# Nanobody substitutions against a bacterial lactoylglutathione lyase

Target, bacterial lactoylglutathione lyase: MKLGYIVIYVEDVPQVINFYKSAFGFETRFIYEQQGNIDYGELETGDTVLAFASHQLGEMNLQGKYEKVSAKGNPFGYELAFVSDDVNAAYQKAIEAGAISVSEPTEKPWGQTVAYVRAQEGTLIEICNPIPK

Starting nanobody, numbered sequentially along the chain: EVQLLESGGGEVQPGGSLRLSCAASGFDIDRYIMSWYRQAPGKQREWVSHIIGFGFAFYAESVKGRFTISRDNAKNTLYLQMSSLRAEDTAVYYCARERRLVIDSRDVWGQGTLVTVKP

Folding the sequences together gives this model.
């Protein structure tokens, strides 16, 4: 078994996709447009597909039986960790694109530089470099 | 070479069931909108169903609750499970690959498979 997809249900699919492209530099893998609306899209992130779907699709497929991610209040108890060779530059790019700062780039005791932001839809994002050893 | 090969058509009584298959080669079906269309004698080809992403399925109103689209990415195969078949479902059924960003912009068709529901 492989982790093939992460699907995040969001209010505004095109807005969120454009945010992730601007903030983290991901490229579009697939876009679904229906009647002039984009209800689903996918970004290339390496081996796992990062996907965003409208709540309308969540209603259709899951009967809305999930908690909606939100930028209000605390993030859900998971994170997406994006690896960059330059955490400071990646953090600044994300902030300039509209990410919400949680923790500025900080060197951890194990030698890794780590920053935390929230995506505009509310997902907790870690930006980190590869562990040096 | 991109190809789509349908199978599973045949004759069936009203209320019966059939499962259509569409084997794809030359591309990965999970990167495209994959669709079923049908054409009844003397009628225009009409959209039946399509599937996107890891499994979001969409249906024409005339087939909702009776037909189920699915796919097996490991076998690169699209399916249409048809149940509660009616005489008006008699048609040649076509598998199609849509352009990734635009519905109704088919760039590859299968040969079609005939489904006949007896009166």

All structures and effects on binding were predicted by computation, and none was tested by experiment.

## 1. F58G

F58G was disfavored by the calculation, so the starting nanobody remained the working design. Phe58, in the binder's CDR2, had rested against target Tyr32, Leu57 and Met60. With glycine, no reliable binding orientation emerged, probably because no side chain was left to cover this largely nonpolar patch.

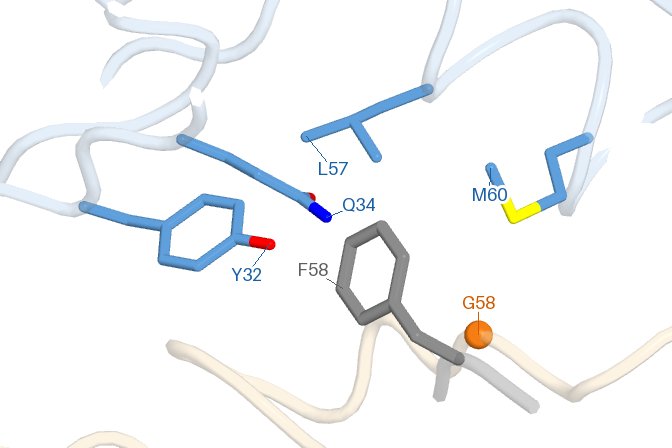
F58G is shown with the old side chain in gray, the new residue in orange, and target Tyr32, Gln34, Leu57 and Met60 in blue. In every panel, a dashed line is a polar contact in that particular model; the text counts only contacts that most of the models share.

## 2. G53R

The G53R mutant was expected to be a weaker binder and was set aside. Gly53 of CDR2 had only grazed target Tyr5, Tyr40 and Glu42, and the mutant could not be placed on the target with confidence. Arginine might in principle pair with Glu42, but its long side chain may have needed more room than this site offered.

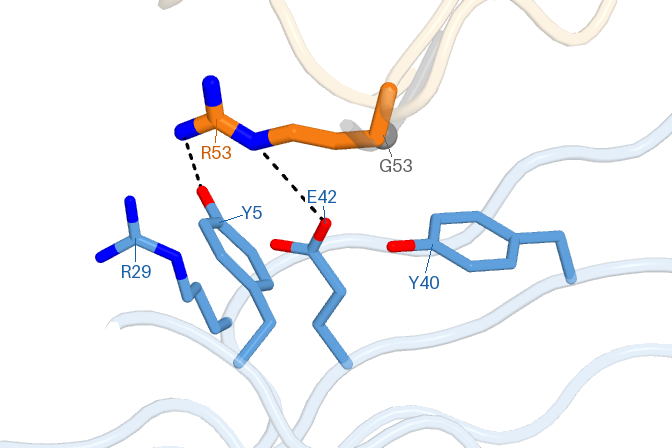
G53R is shown beside target Tyr5, Arg29, Tyr40 and Glu42.

## 3. D30Q

Predicted affinity fell with D30Q, which was not kept. Asp30 in CDR1 had formed a salt bridge with target Arg29. Glutamine can form hydrogen bonds but carries no charge, so loss of the ion pair was a plausible cause, although the mutant complex was too uncertain to show new contacts.

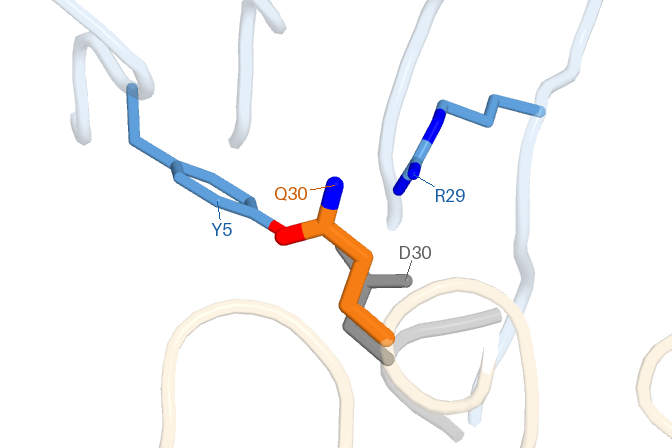
D30Q appears with target Tyr5 and Arg29.

## 4. I33T

I33T was favored by the calculation and entered the working design. Ile33 in CDR1 had packed against target Phe30 and Tyr32, whereas threonine only brushed them. Lighter contact did not itself explain the gain. A smaller, more polar side chain may have been easier to accommodate beside these rings, which CDR2 also engaged.

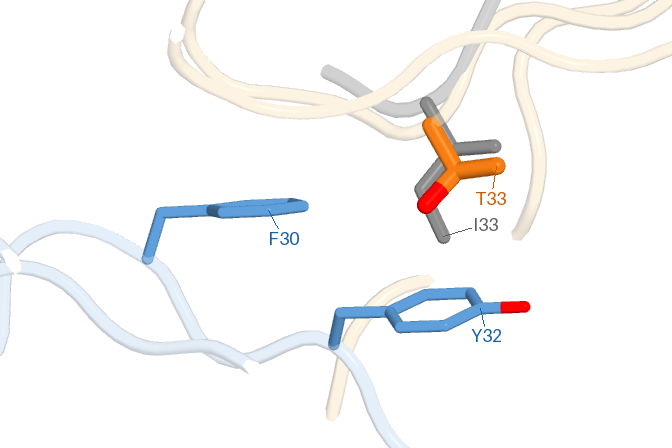
I33T is drawn next to target Phe30 and Tyr32.

## 5. F56S

F56S was expected to hurt binding greatly and was rejected. Phe56 of CDR2 had nestled among target Tyr40, Ala53, Leu57, Met60 and Asn61, spanning strand and helix residues. The serine mutant gave no dependable model of the complex. A small hydroxyl side chain presumably could not replace the broad nonpolar surface of the ring.

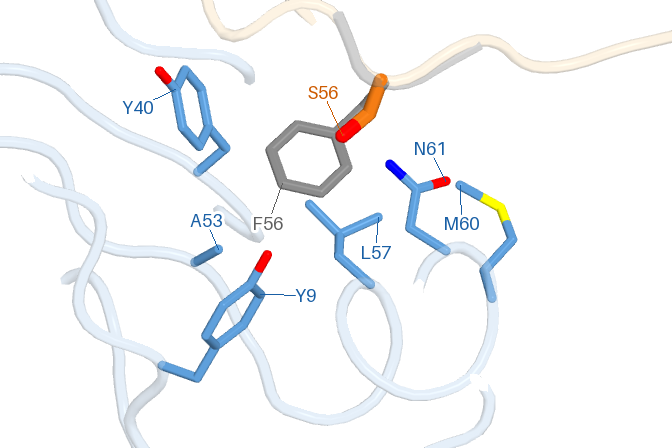
F56S is overlaid on the earlier design's pose, with target Tyr9, Tyr40, Ala53, Leu57, Met60 and Asn61.

## 6. D30R

The calculation disfavored D30R, and the binder kept Asp30. The salt bridge to target Arg29 gave way to glancing contact with that residue and target Tyr5. Since both a neutral and a positive replacement had lowered predicted affinity, the negative charge facing Arg29 was probably the useful feature.

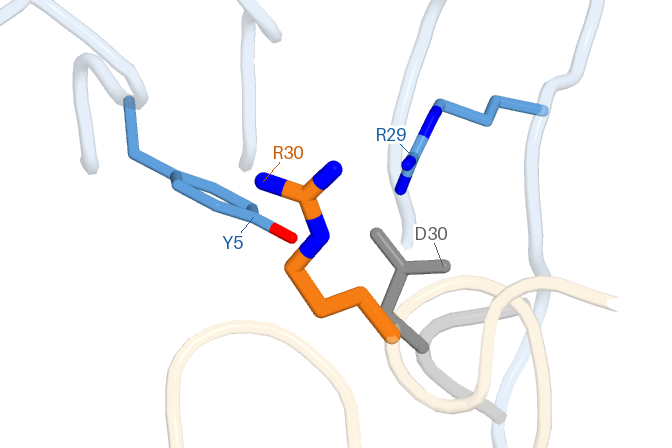
D30R is shown near target Tyr5 and Arg29.

## 7. F54P

Predicted affinity rose with F54P, which joined I33T in the working design. Phe54 in CDR2 had lain against target Tyr5 and Val7 and made a backbone hydrogen bond to target Tyr40. Proline instead packed against both Tyr5 and Tyr40. Elsewhere, binder Asp30 gained a backbone hydrogen bond to target Arg29, while binder Phe56 lost its packing with target Ala53 and Met60.

Proline restricts the backbone and often sits well against aromatic rings. It may have held the loop in a shape that suited the two tyrosines well enough to outweigh the lost contacts.

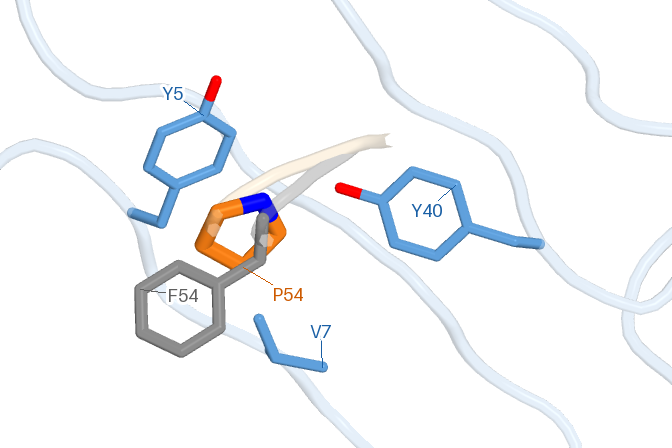
F54P is drawn with target Tyr5, Val7 and Tyr40.

## 8. F56W

F56W was expected to give a weaker binder than the new working design and was dropped. Binder Phe56 had contacted target Tyr9, Tyr40, Leu57 and Asn61. Tryptophan kept these partners and also reached target Val7 and Ala53, so the contacts did not account for the decline. The larger ring may have fitted only with some strain.

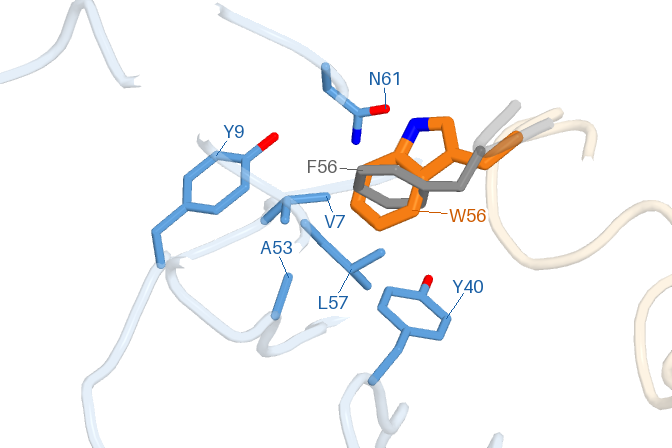
F56W is shown among target Val7, Tyr9, Tyr40, Ala53, Leu57 and Asn61.

## 9. F56V

With F56V, predicted affinity fell sharply, and phenylalanine was retained. Valine lost the packing against target Tyr9, Tyr40, Leu57 and Asn61, merely skimming Met60 and Asn61 on the target helix. Nonpolar character alone thus seemed insufficient. Both short replacements had cost more than tryptophan, suggesting that this site called for the reach of an aromatic ring.

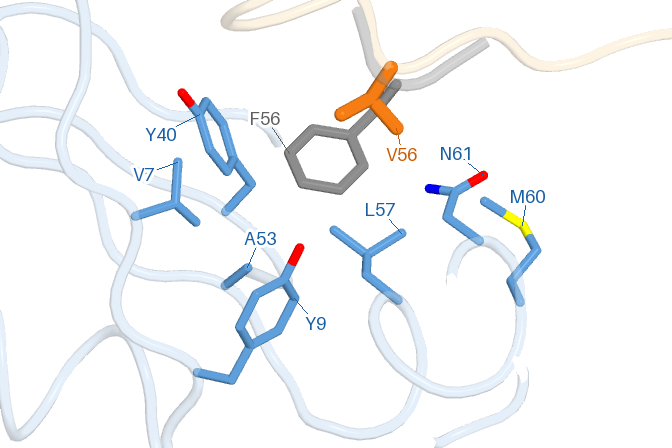
F56V appears with target Val7, Tyr9, Tyr40, Ala53, Leu57, Met60 and Asn61.

## 10. P54L

P54L was strongly disfavored by the calculation and was not carried forward. Leucine stayed against target Tyr5 but lacked proline's packing with target Tyr40. Binder Asp30 lost its backbone hydrogen bond to target Arg29, and binder Leu101 no longer rested on target Glu33. A new hydrogen bond from binder Arg100 to the Arg29 backbone apparently did not compensate. Changes across all three CDRs suggested that proline influenced how the whole nanobody was seated.

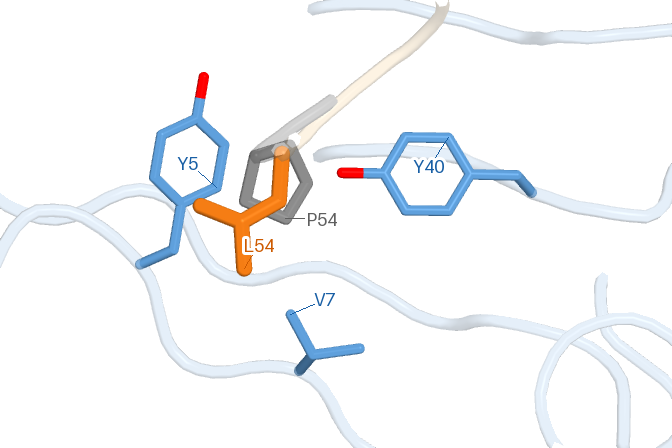
P54L is shown beside target Tyr5, Val7 and Tyr40.

## 11. F58D

The substitution F58D was expected to hurt, leaving the working design unchanged. Where phenylalanine had covered target Tyr32, Leu57 and Met60, aspartate made only marginal contact with Met60. Binder His50 also lost its hydrogen bond to target Tyr32, although binder Gly53 gained a backbone hydrogen bond to target Tyr5. Like F58G, this pointed to a preference for a large nonpolar side chain.

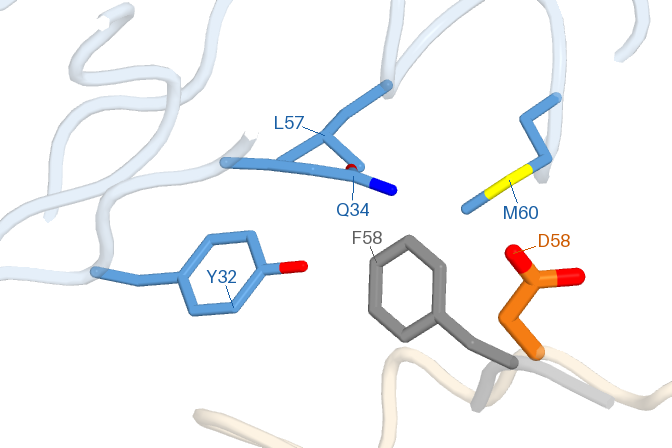
F58D is drawn with target Tyr32, Gln34, Leu57 and Met60.

## 12. S105G

S105G left predicted affinity essentially unchanged and was not adopted. Neither serine nor glycine at this CDR3 position made persistent contact with the target, consistent with a side chain that contributed little to the interface.

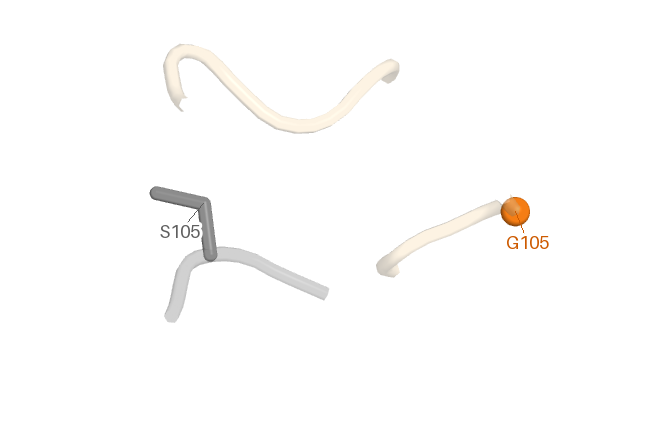
S105G is shown with the old binder overlaid on the new pose and no target residue near enough to draw.

## 13. R31E

The R31E mutant was expected to be a much weaker binder and was discarded. Arg31 in CDR1 had formed a salt bridge with target Glu44 and lain against target Arg29, despite their shared positive charge. The mutant's placement on the target was uncertain. Glutamate might have complemented Arg29, but losing the bridge and bringing a negative charge toward Glu44 probably mattered more.

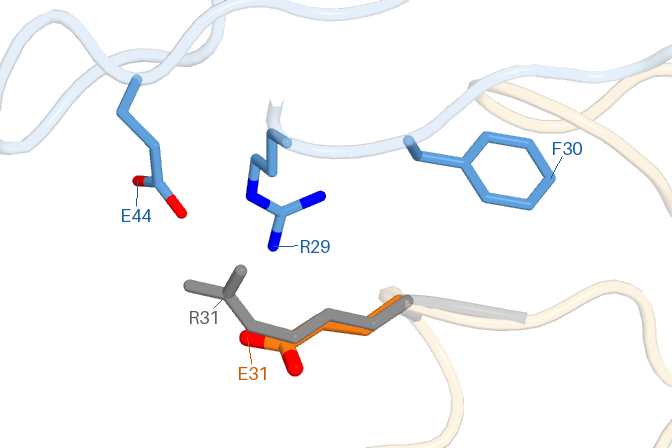
R31E is overlaid on the earlier design's pose, with target Arg29, Phe30 and Glu44.

## 14. R99K

R99K was expected to help and was added to I33T+F54P in the working design. Neither arginine nor lysine at this CDR3 position touched the target consistently, and the positive charge was conserved. The contacts offered no explanation, though an indirect effect on loop conformation was possible.

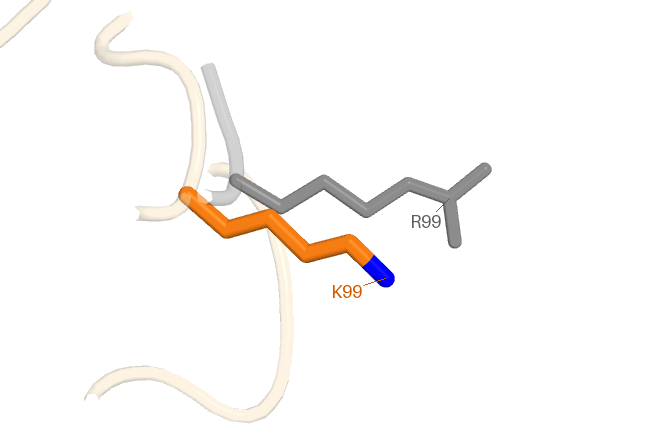
R99K is shown with no target residue close enough to be included.

## 15. P54H

Predicted affinity fell steeply with P54H, so proline stayed. In the working design, Pro54 had fitted against target Tyr5, Val7 and Tyr40. Histidine kept only Tyr5, while binder Phe56 regained contact with target Met60. As with leucine, the likely costs were the lost packing against Tyr40 and the release of proline's backbone constraint.

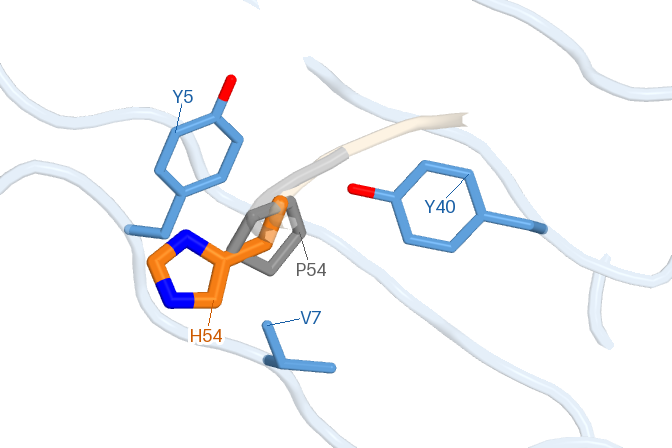
P54H appears next to target Tyr5, Val7 and Tyr40.

## 16. R100N

The calculation favored R100N, and it became part of the working design. Arg100 in CDR3 had by then only fleeting contact with target Arg29. Asparagine lightly touched target Arg29 and Phe30, and binder Val102 newly settled against target Thr28. The gain may have come from this adjustment of the loop, or from placing a short, neutral polar group near the positive Arg29.

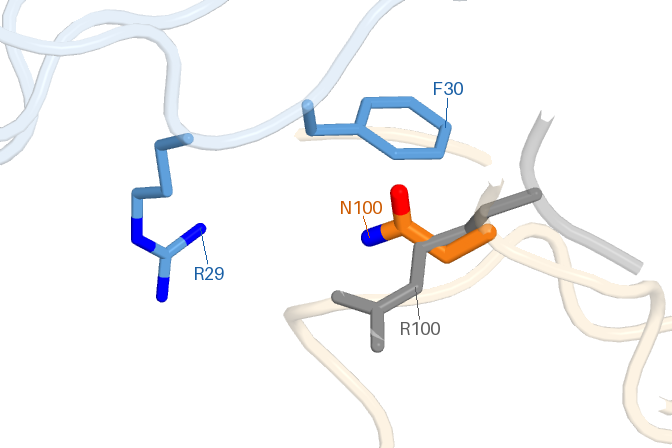
R100N is drawn beside target Arg29 and Phe30.

## 17. N100L

N100L was expected to hurt substantially, and the binder retained Asn100. Leucine turned asparagine's light touch on target Phe30 into packing, and binder Leu101 came to rest on target Glu33, but binder Val102 lost its hold on target Thr28. Closer local contact was therefore no guarantee of a predicted gain. Asparagine may have supported a better CDR3 arrangement than either arginine or leucine.

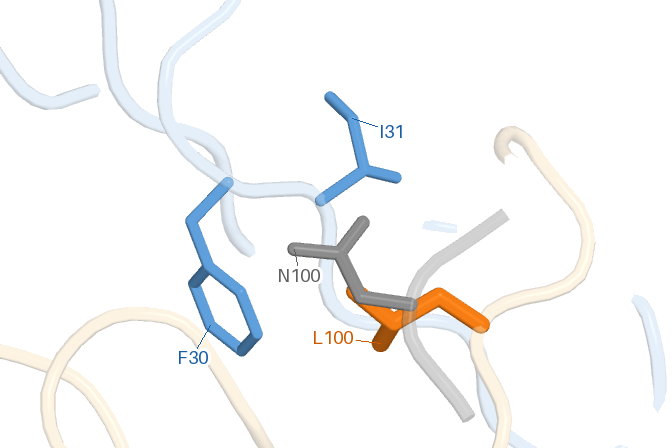
N100L is shown with the old binder overlaid on the new pose, near target Phe30 and Ile31.

## 18. P54M

P54M was disfavored by the calculation and was not kept. Methionine lay against target Tyr5 but gave up proline's contacts with target Val7 and Tyr40. The penalty was milder than for leucine or histidine, perhaps because an unbranched, flexible chain was easier to accommodate, but none of them reproduced the packing against Tyr40.

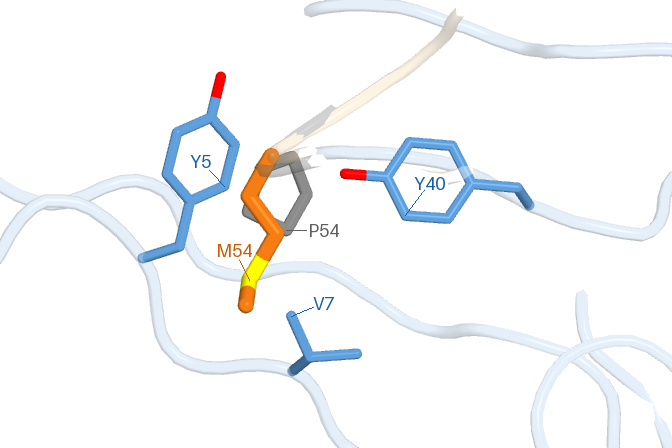
P54M is shown with target Tyr5, Val7 and Tyr40.

## The resulting design

The best design overall carried I33T+F54P+R99K+R100N. It was expected to be a much stronger binder than the starting nanobody, and its interface was modeled with confidence.

Final sequence: EVQLLESGGGEVQPGGSLRLSCAASGFDIDRYTMSWYRQAPGKQREWVSHIIGPGFAFYAESVKGRFTISRDNAKNTLYLQMSSLRAEDTAVYYCAREKNLVIDSRDVWGQGTLVTVKP

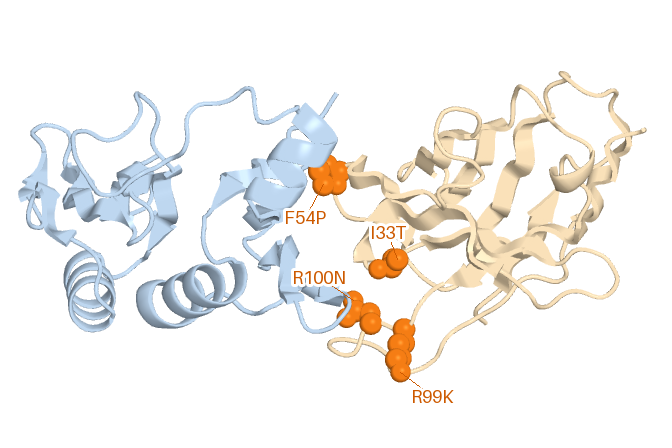
The whole final complex is shown with the target in pale blue, the binder in pale orange, and the I33T+F54P+R99K+R100N side chains as orange spheres.

## What the predictions favored against this target

CDR2 carried most of the modeled interface, covering an aromatic and nonpolar target surface. The predictions favored binder Pro54 against target Tyr5, Val7 and Tyr40, and binder Phe56 between the target's strands and its helical Leu57 and Asn61. They also favored binder Phe58 over target Tyr32, Leu57 and Met60. Binder His50 hydrogen-bonded to target Tyr32, and binder Ile52 lay against target Phe30, Tyr32 and Tyr40, although neither position was varied.

In CDR1, complementary charges were preferred: Asp30 for target Arg29, and Arg31 for target Glu44. Smaller polar residues were favored at binder positions 33 and 100, near target Phe30, with Asn100 accompanied by packing of binder Val102 on target Thr28. Lysine was preferred at binder position 99 without an evident contact.

The calculations argued against removing or reversing the CDR1 charges tested, putting arginine in place of binder Gly53, stripping the ring from position 58 or enlarging the one at 56. The largest predicted losses came from short side chains at binder position 56, leucine or histidine at 54, glutamate at 31 and leucine at 100.